Client: A lone tryptophan near the end of the target chain catches my eye. The protein is the bacterial acyl-CoA thioester hydrolase YbgC, and I have a 91-residue minibinder for it.

Target: MSERHRFDVRVYYEDTDAAGIVYHANYLKFAERARTEMLRALGLDQETLARCCGVRFVVRRCRAEFLAPARLDDRLTVETAIRRIRGARMWLQHEVWAAGRHVAELEVEIVAIDANMRPVRMARVPILAPLAAAAGDAAEVRRGEDPEWIR

Starting binder: MEIRFRVRIGGAVYAYRLSVEGGRLSFTFELLNLRSAPLEDYGFSPEFAIQIFKFFKKFKESNVESEEEKEKLEEALKEALKKASEEAKKE

Backbone model:
Amino acid sequence: MSERHRFDVRVYYEDTDAAGIVYHANYLKFAERARTEMLRALGLDQETLARCCGVRFVVRRCRAEFLAPARLDDRLTVETAIRRIRGARMWLQHEVWAAGRHVAELEVEIVAIDANMRPVRMARVPILAPLAAAAGDAAEVRRGEDPEWIR
Amino acid sequence: MEIRFRVRIGGAVYAYRLSVEGGRLSFTFELLNLRSAPLEDYGFSPEFAIQIFKFFKKFKESNVESEEEKEKLEEALKEALKKASEEAKKE
Repeated sequence: MSERHRFDVRVYYEDTDAAGIVYHANYLKFAERARTEMLRALGLDQETLARCCGVRFVVRRCRAEFLAPARLDDRLTVETAIRRIRGARMWLQHEVWAAGRHVAELEVEIVAIDANMRPVRMARVPILAPLAAAAGDAAEVRRGEDPEWIR
Repeated sequence: MEIRFRVRIGGAVYAYRLSVEGGRLSFTFELLNLRSAPLEDYGFSPEFAIQIFKFFKKFKESNVESEEEKEKLEEALKEALKKASEEAKKE
């Protein structure tokens, strides 16, 4: 579960202000794409989860630190790692790099939900159960504690 | 320098926090009532993030030091977010 997935993004004009600097909000978009592609690589793309199981992920919490600017035509790498899975919740870390420079860091809590916005335990969803089991074996965070990156 | 606020958009309640420490911007978002919020009222989006960062930029540039001015800016931001949510629902 500590393995990091990499997703590359080229910065285009549409991502930047008039000075060629990436809008801060776009790092949330880049992280969302990276998270989506990490899950896809695990066979857990959103369309499959919705059709197969009536499940989707929503963001419950997000923390972002903006450490350095990125510019037009930069090639960004978003590294994503799962930090913990517990019940219906998954905690992820995203780190955004431009040529070795740490541009942004995000910590995100997503929740698996059904069509009624109700949390669904991942262990009860067959295609998510292997992931939930693997994260439970690797988790260092004790029950009842949130990761320190929130609050 | 920090602002925090809560805003209700439909049945959903969101908490936002932005701060600048040592020249670095940090941002947090939390959906406080996940089980109670209808899915169609989930209002976090890049468009909302854009509004939040635009107002925070104004907050930084104004060099707000009084608590009164800080509260005034927070109320303006809450109103902007509610308006953006209402306009999104018209689609």

Consultant: That is target W149. Your binder starts with its third strand paired, backbone to backbone, along target R60 to F66, and its first helix against the target helix bearing H24, A25 and L28. Every structure here is computed, and every binding outcome is inferred from those structures rather than measured.

Client: What about T28E, F29Y, F44Q and A49Y?

Consultant: Binder T28 touches target R63, F29 meets V59, R61 and C62, F44 rests on L28, and A49 grazes A25 and L28. The combination is predicted to strengthen binding and becomes the current lead. E28 forms a salt bridge with target R63, Y29 adds L28 but leaves R61, and Q44 meets E32. Y49 covers target L28 and K29 and hydrogen-bonds to E32. Charge pairing and fuller helix coverage probably both help.

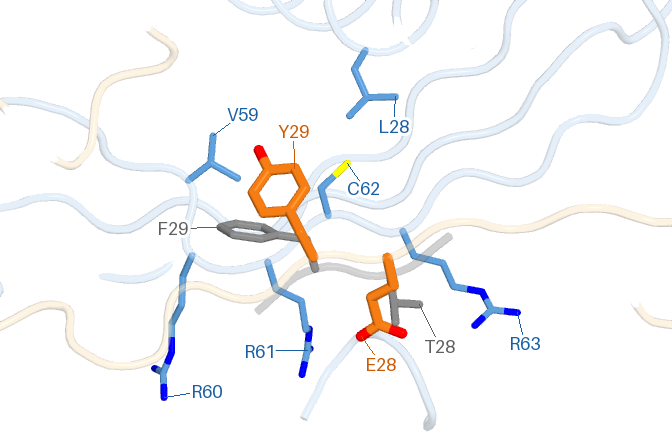
F29Y and T28E beside target L28, V59 and R60 to R63, with old side chains gray, new ones orange and target residues blue. Throughout, dashed lines are the polar contacts of just the one model drawn; some don't hold up in repeat predictions, and the text doesn't count them.

Client: And Y29M, L31F, L34N and L39V?

Consultant: Binder Y29 and L31 pair with the target strand, while L34 contacts target V58 and V111, and L39 contacts R56 and M117. This design is expected to be a much weaker binder. The pose shifts, M29 keeps only its backbone bond, N34 loses steady contact and V39 hardly reaches target M117. F31 behaves as before, so lost hydrophobic packing elsewhere seems the likelier cause.

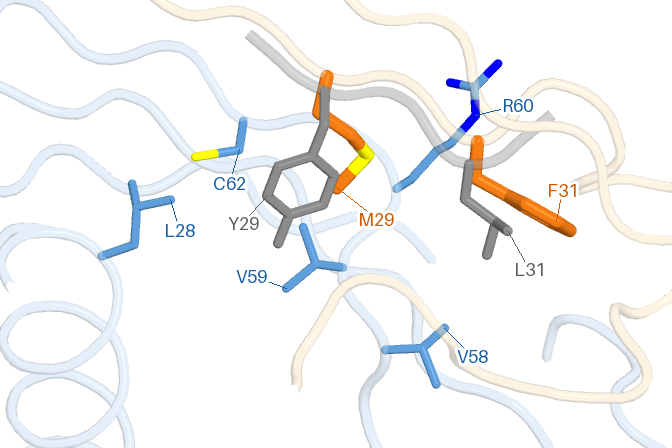
Y29M and L31F near target L28, V59, R60 and C62.

Client: What do R4K and K83E do?

Consultant: Neither old residue, in the first strand and second helix respectively, steadily touches the target. The pair is predicted to be beneficial and joins the lead. Binder K4 now lies against target W149, E28 gains a salt bridge with target R61, and E83 stays clear. Lysine's carbon chain may suit the indole ring, though neither swap is isolated.

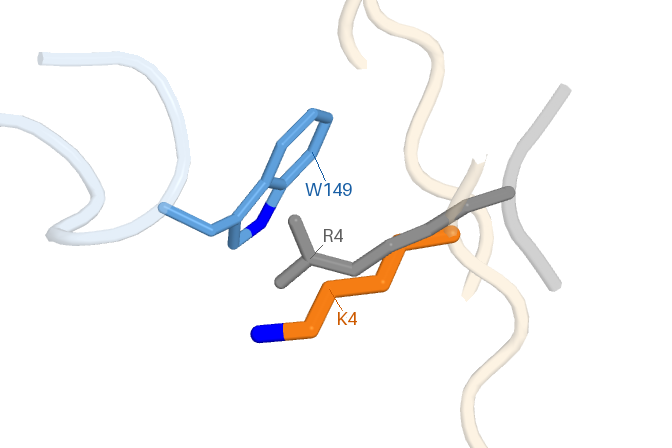
R4K beside target W149.

Client: Suppose we make E30I, L31I and A76I.

Consultant: Binder E30 forms a salt bridge with target R60 and touches R61, L31 bonds to R60's backbone, and A76 contacts nothing on the target. These swaps are predicted to boost binding and are carried forward. I30 nestles among target R60, R61, D146, W149 and I150, while I31 adds a hydrogen bond to R60 and I76 stays away. Binder R6 and E28 also gain hydrogen bonds to the target's tail. A branched hydrophobe bridging strand and tail may be worth more than the salt bridge.

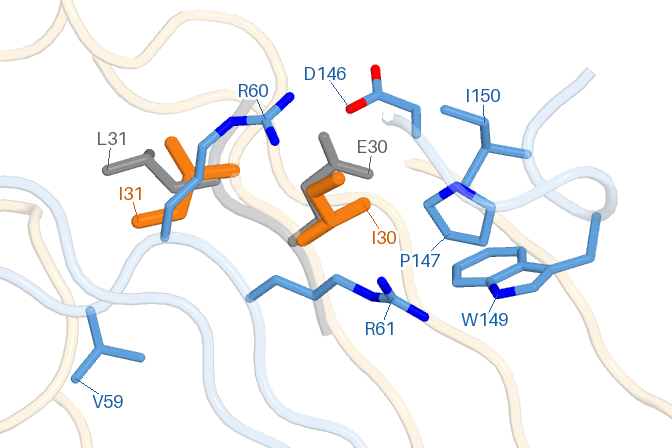
E30I and L31I among target R60, R61, D146, W149 and I150.

Client: How do F27Y, I30T, L32F and K60A compare?

Consultant: Binder F27 pairs with target A64, I30 fills that niche, L32 touches target I150, and K60 forms a salt bridge with target D17. The set is predicted to be strongly deleterious. Y27 adds contact with target L28, but T30 has only a hydrogen bond to R61, F32 leaves I150, and the D17 bridge disappears. A loosened grip on the tail plausibly contributes.

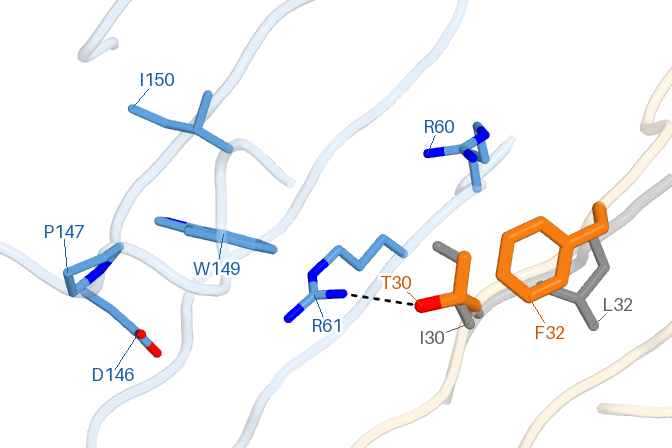
I30T and L32F near target R60, R61, W149 and I150.

Client: What happens with R35E, G43F and E79K?

Consultant: In the binder's loop, R35 rests on target P119 and G43 brushes V59; E79 is away from the interface. Together they are predicted to weaken binding sharply. E35 still meets target P119, and F43 and K79 find no partner. Binder Y42 loses target M117, so replacing a flexible glycine may disturb the loop.

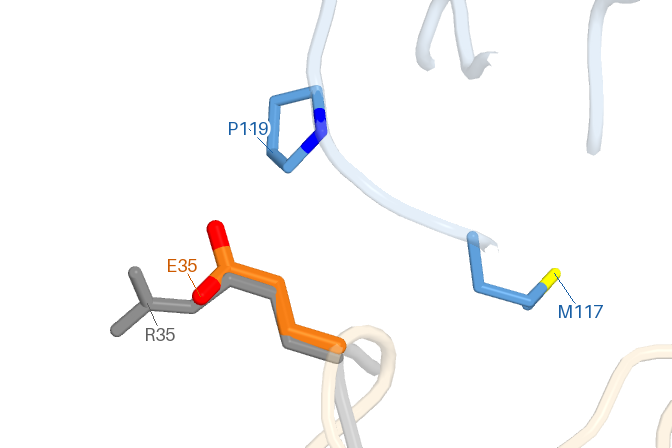
R35E near target M117 and P119.

Client: And A15K, R24L and Y29Q?

Consultant: Binder A15 touches target W149, R24 touches L67, and Y29 sits on C62. The lead stays, since this is expected to be a far weaker binder. K15 and L24 keep their partners, but Q29 retains only its backbone bond, and binder R6 and E28 lose their hydrogen bonds to the tail. Losing the ring or crowding the tail could be responsible.

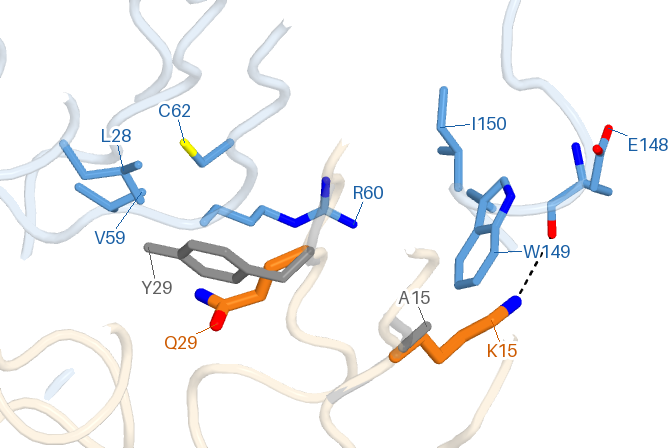
Y29Q and A15K near target C62, W149 and I150.

Client: What about R17Q, E28A, L32F and R35H?

Consultant: Binder R17 lies on target W149, E28 engages R61, R63 and W149, L32 meets I150, and R35 meets P119. The swaps are predicted to diminish binding greatly. Q17 hydrogen-bonds to target W149 and F32 adds D146, but H35 leaves P119 and A28 holds only R63. Removing an acid from between two arginines is a likely cost.

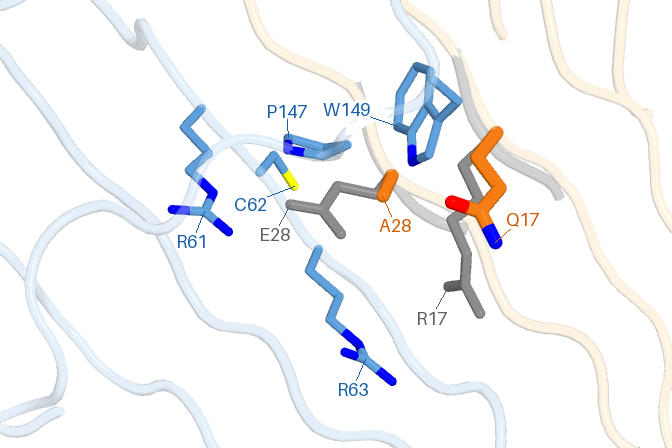
E28A and R17Q near target R61, R63 and W149.

Client: Take R35E and G43F without E79K.

Consultant: Again, the old residues touch target P119 and, faintly, V59. The pair is predicted to be highly deleterious, so the earlier drop does not need E79K. E35 even gains a salt bridge with target R89, but F43 finds nothing and binder K60 loses target D17. The contacts cannot say which swap matters more.

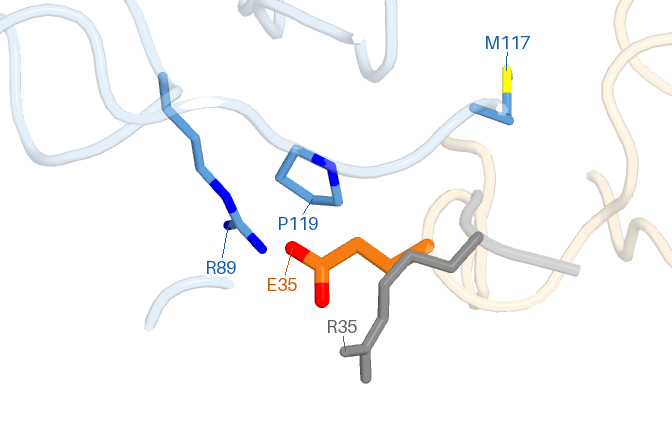
R35E near target R89, M117 and P119.

Client: How about Y16M, F27M and I30D?

Consultant: Binder Y16 skims target W149, F27 pairs with A64, and I30 links strand and tail. This design is predicted to weaken binding substantially. M16 loses contact, M27 adds target L28, and D30 forms a salt bridge with R61 but abandons the tail, as do binder K4 and A15. Charge pairing at position 30 again appears a poor substitute for hydrophobic packing.

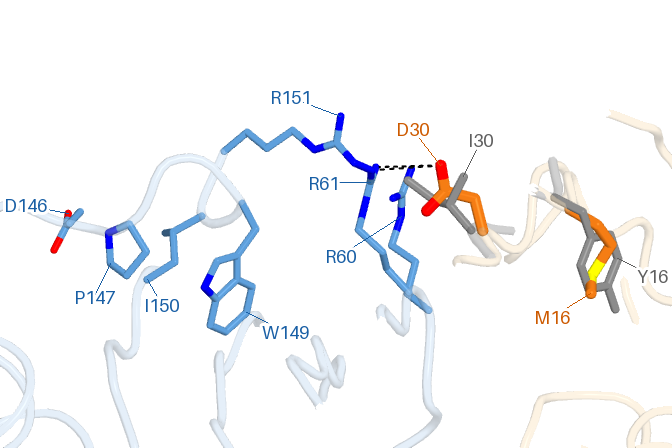
I30D and Y16M near target R61, W149 and I150.

Client: And Y29L, I30L and L39F?

Consultant: Binder Y29 covers target C62, I30 sits between the arginines and the tail, and L39 touches target R56 and M117. A weaker binder is expected. L29 keeps just its backbone bond, L30 exchanges target W149 for P147, and F39 reaches V58, I113 and M117. Binder I31 also loses a hydrogen bond to target R60. Shape seems to matter as well as hydrophobicity.

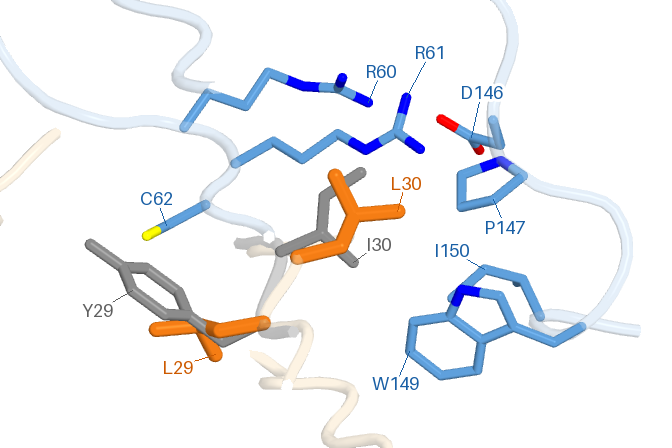
I30L and Y29L near target R60, C62, P147 and W149.

Client: What do E28D, I30T and F56L give?

Consultant: Binder E28 bridges to target R61, I30 occupies its niche, and F56 lies against target H24, A25 and F66. The trio is predicted to diminish binding severely. D28 keeps target R63 and W149 but loses the salt bridge, T30 touches only I150, and L56 has no steady contact. Each smaller side chain probably falls short.

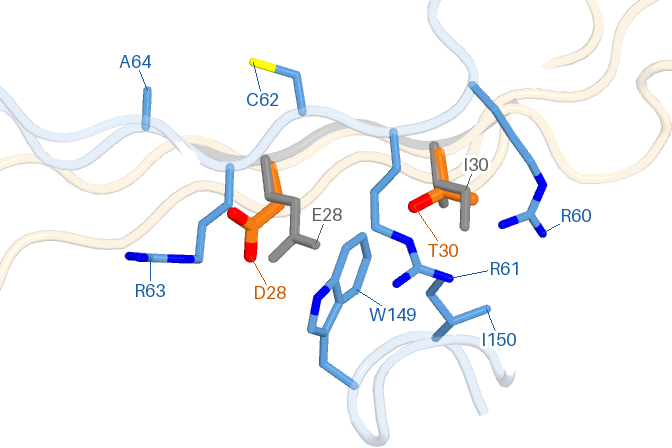
I30T and E28D near target R61, R63, W149 and I150.

Client: What about E69D and E79K?

Consultant: Neither binder glutamate has a steady target contact. The pair is predicted to be neutral, leaving the lead unchanged. The replacements make no contact either, which likely explains the tolerance.

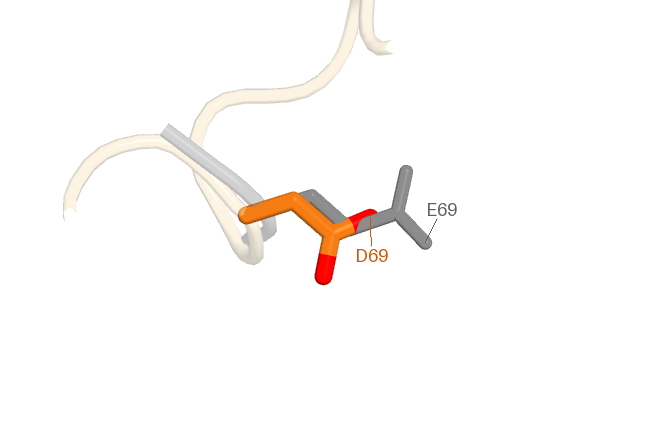
E69D, with no target residue close enough to draw.

Client: And L25F, L32F, I52E and F56Y?

Consultant: Binder L25 touches target H24 and F66, L32 touches I150, I52 touches A25, and F56 spans H24, A25 and F66. This combination is predicted to be very deleterious. F25 and F32 keep their partners, but E52 and Y56 lose theirs. Polar groups presumably suit this largely nonpolar patch badly.

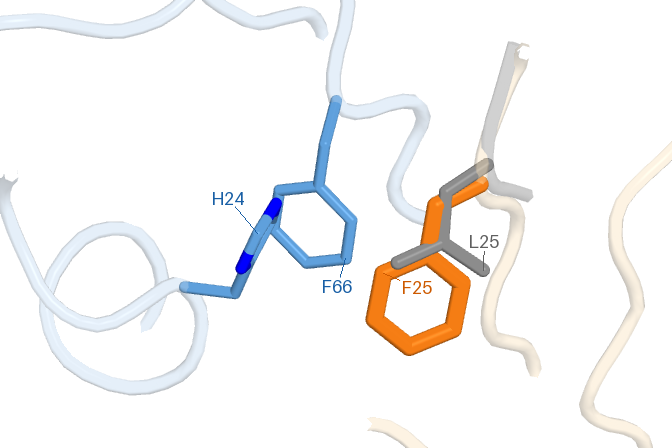
L25F beside target H24 and F66.

Client: How do R6Y, L39I, Y42F and Y49F fare?

Consultant: Binder R6 hydrogen-bonds to target I150's backbone, L39 meets R56 and M117, Y42 meets V58 and M117, and Y49 lies on L28 and K29, bonding to E32. The swaps are predicted to weaken binding. Y6 merely touches target I150, I39 keeps only M117, F42 disengages, and F49 keeps only L28. The lost hydroxyls and hydrogen bonds may account for it.

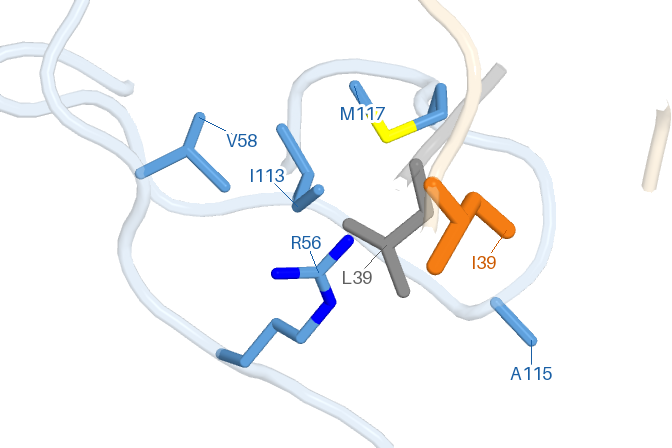
L39I near target R56, V58 and M117.

Client: Which design comes out best overall?

Consultant: The current lead, carrying R4K, T28E, F29Y, E30I, L31I, F44Q, A49Y, A76I and K83E. It is expected to be a much stronger binder than the start, with a confidently modelled interface.

Final binder: MEIKFRVRIGGAVYAYRLSVEGGRLSFEYIILNLRSAPLEDYGQSPEFYIQIFKFFKKFKESNVESEEEKEKLEEILKEALKEASEEAKKE

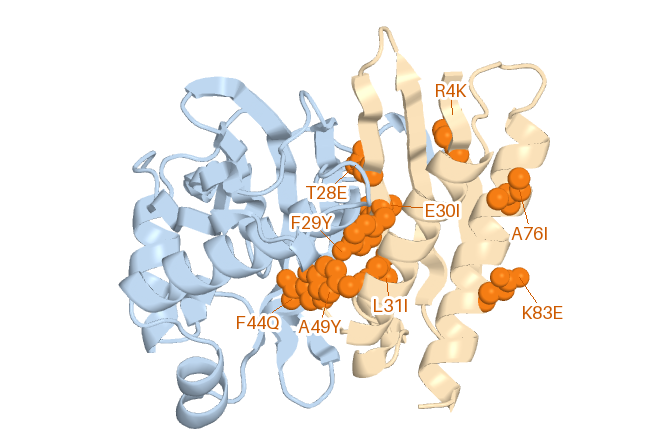
The final complex, with the target pale blue, the binder pale orange and side chains changed from the start as orange spheres.

Client: So what does this target want?

Consultant: The predictions favor backbone pairing from binder positions 25, 27, 29 and 31 to target F66, A64, C62 and R60. Along that strand they favor glutamate at 28 for target R61 and R63, an aromatic ring at 29, and isoleucine at 30 reaching W149 and I150, with binder K4 and R6 also holding the tail.

On the binder's helix, they favor Y49 for target L28, K29 and E32, nonpolar I52 and F56 around A25, and K60 opposite D17. In its loop, L34, L39 and Y42 cover the patch formed by target V58, V111 and M117.

They disfavor polar residues at binder 30, 34, 52 and 56, shorter side chains at 28 and 56, and R35E with G43F. Because the swaps come in groups, each single-position preference remains an inference.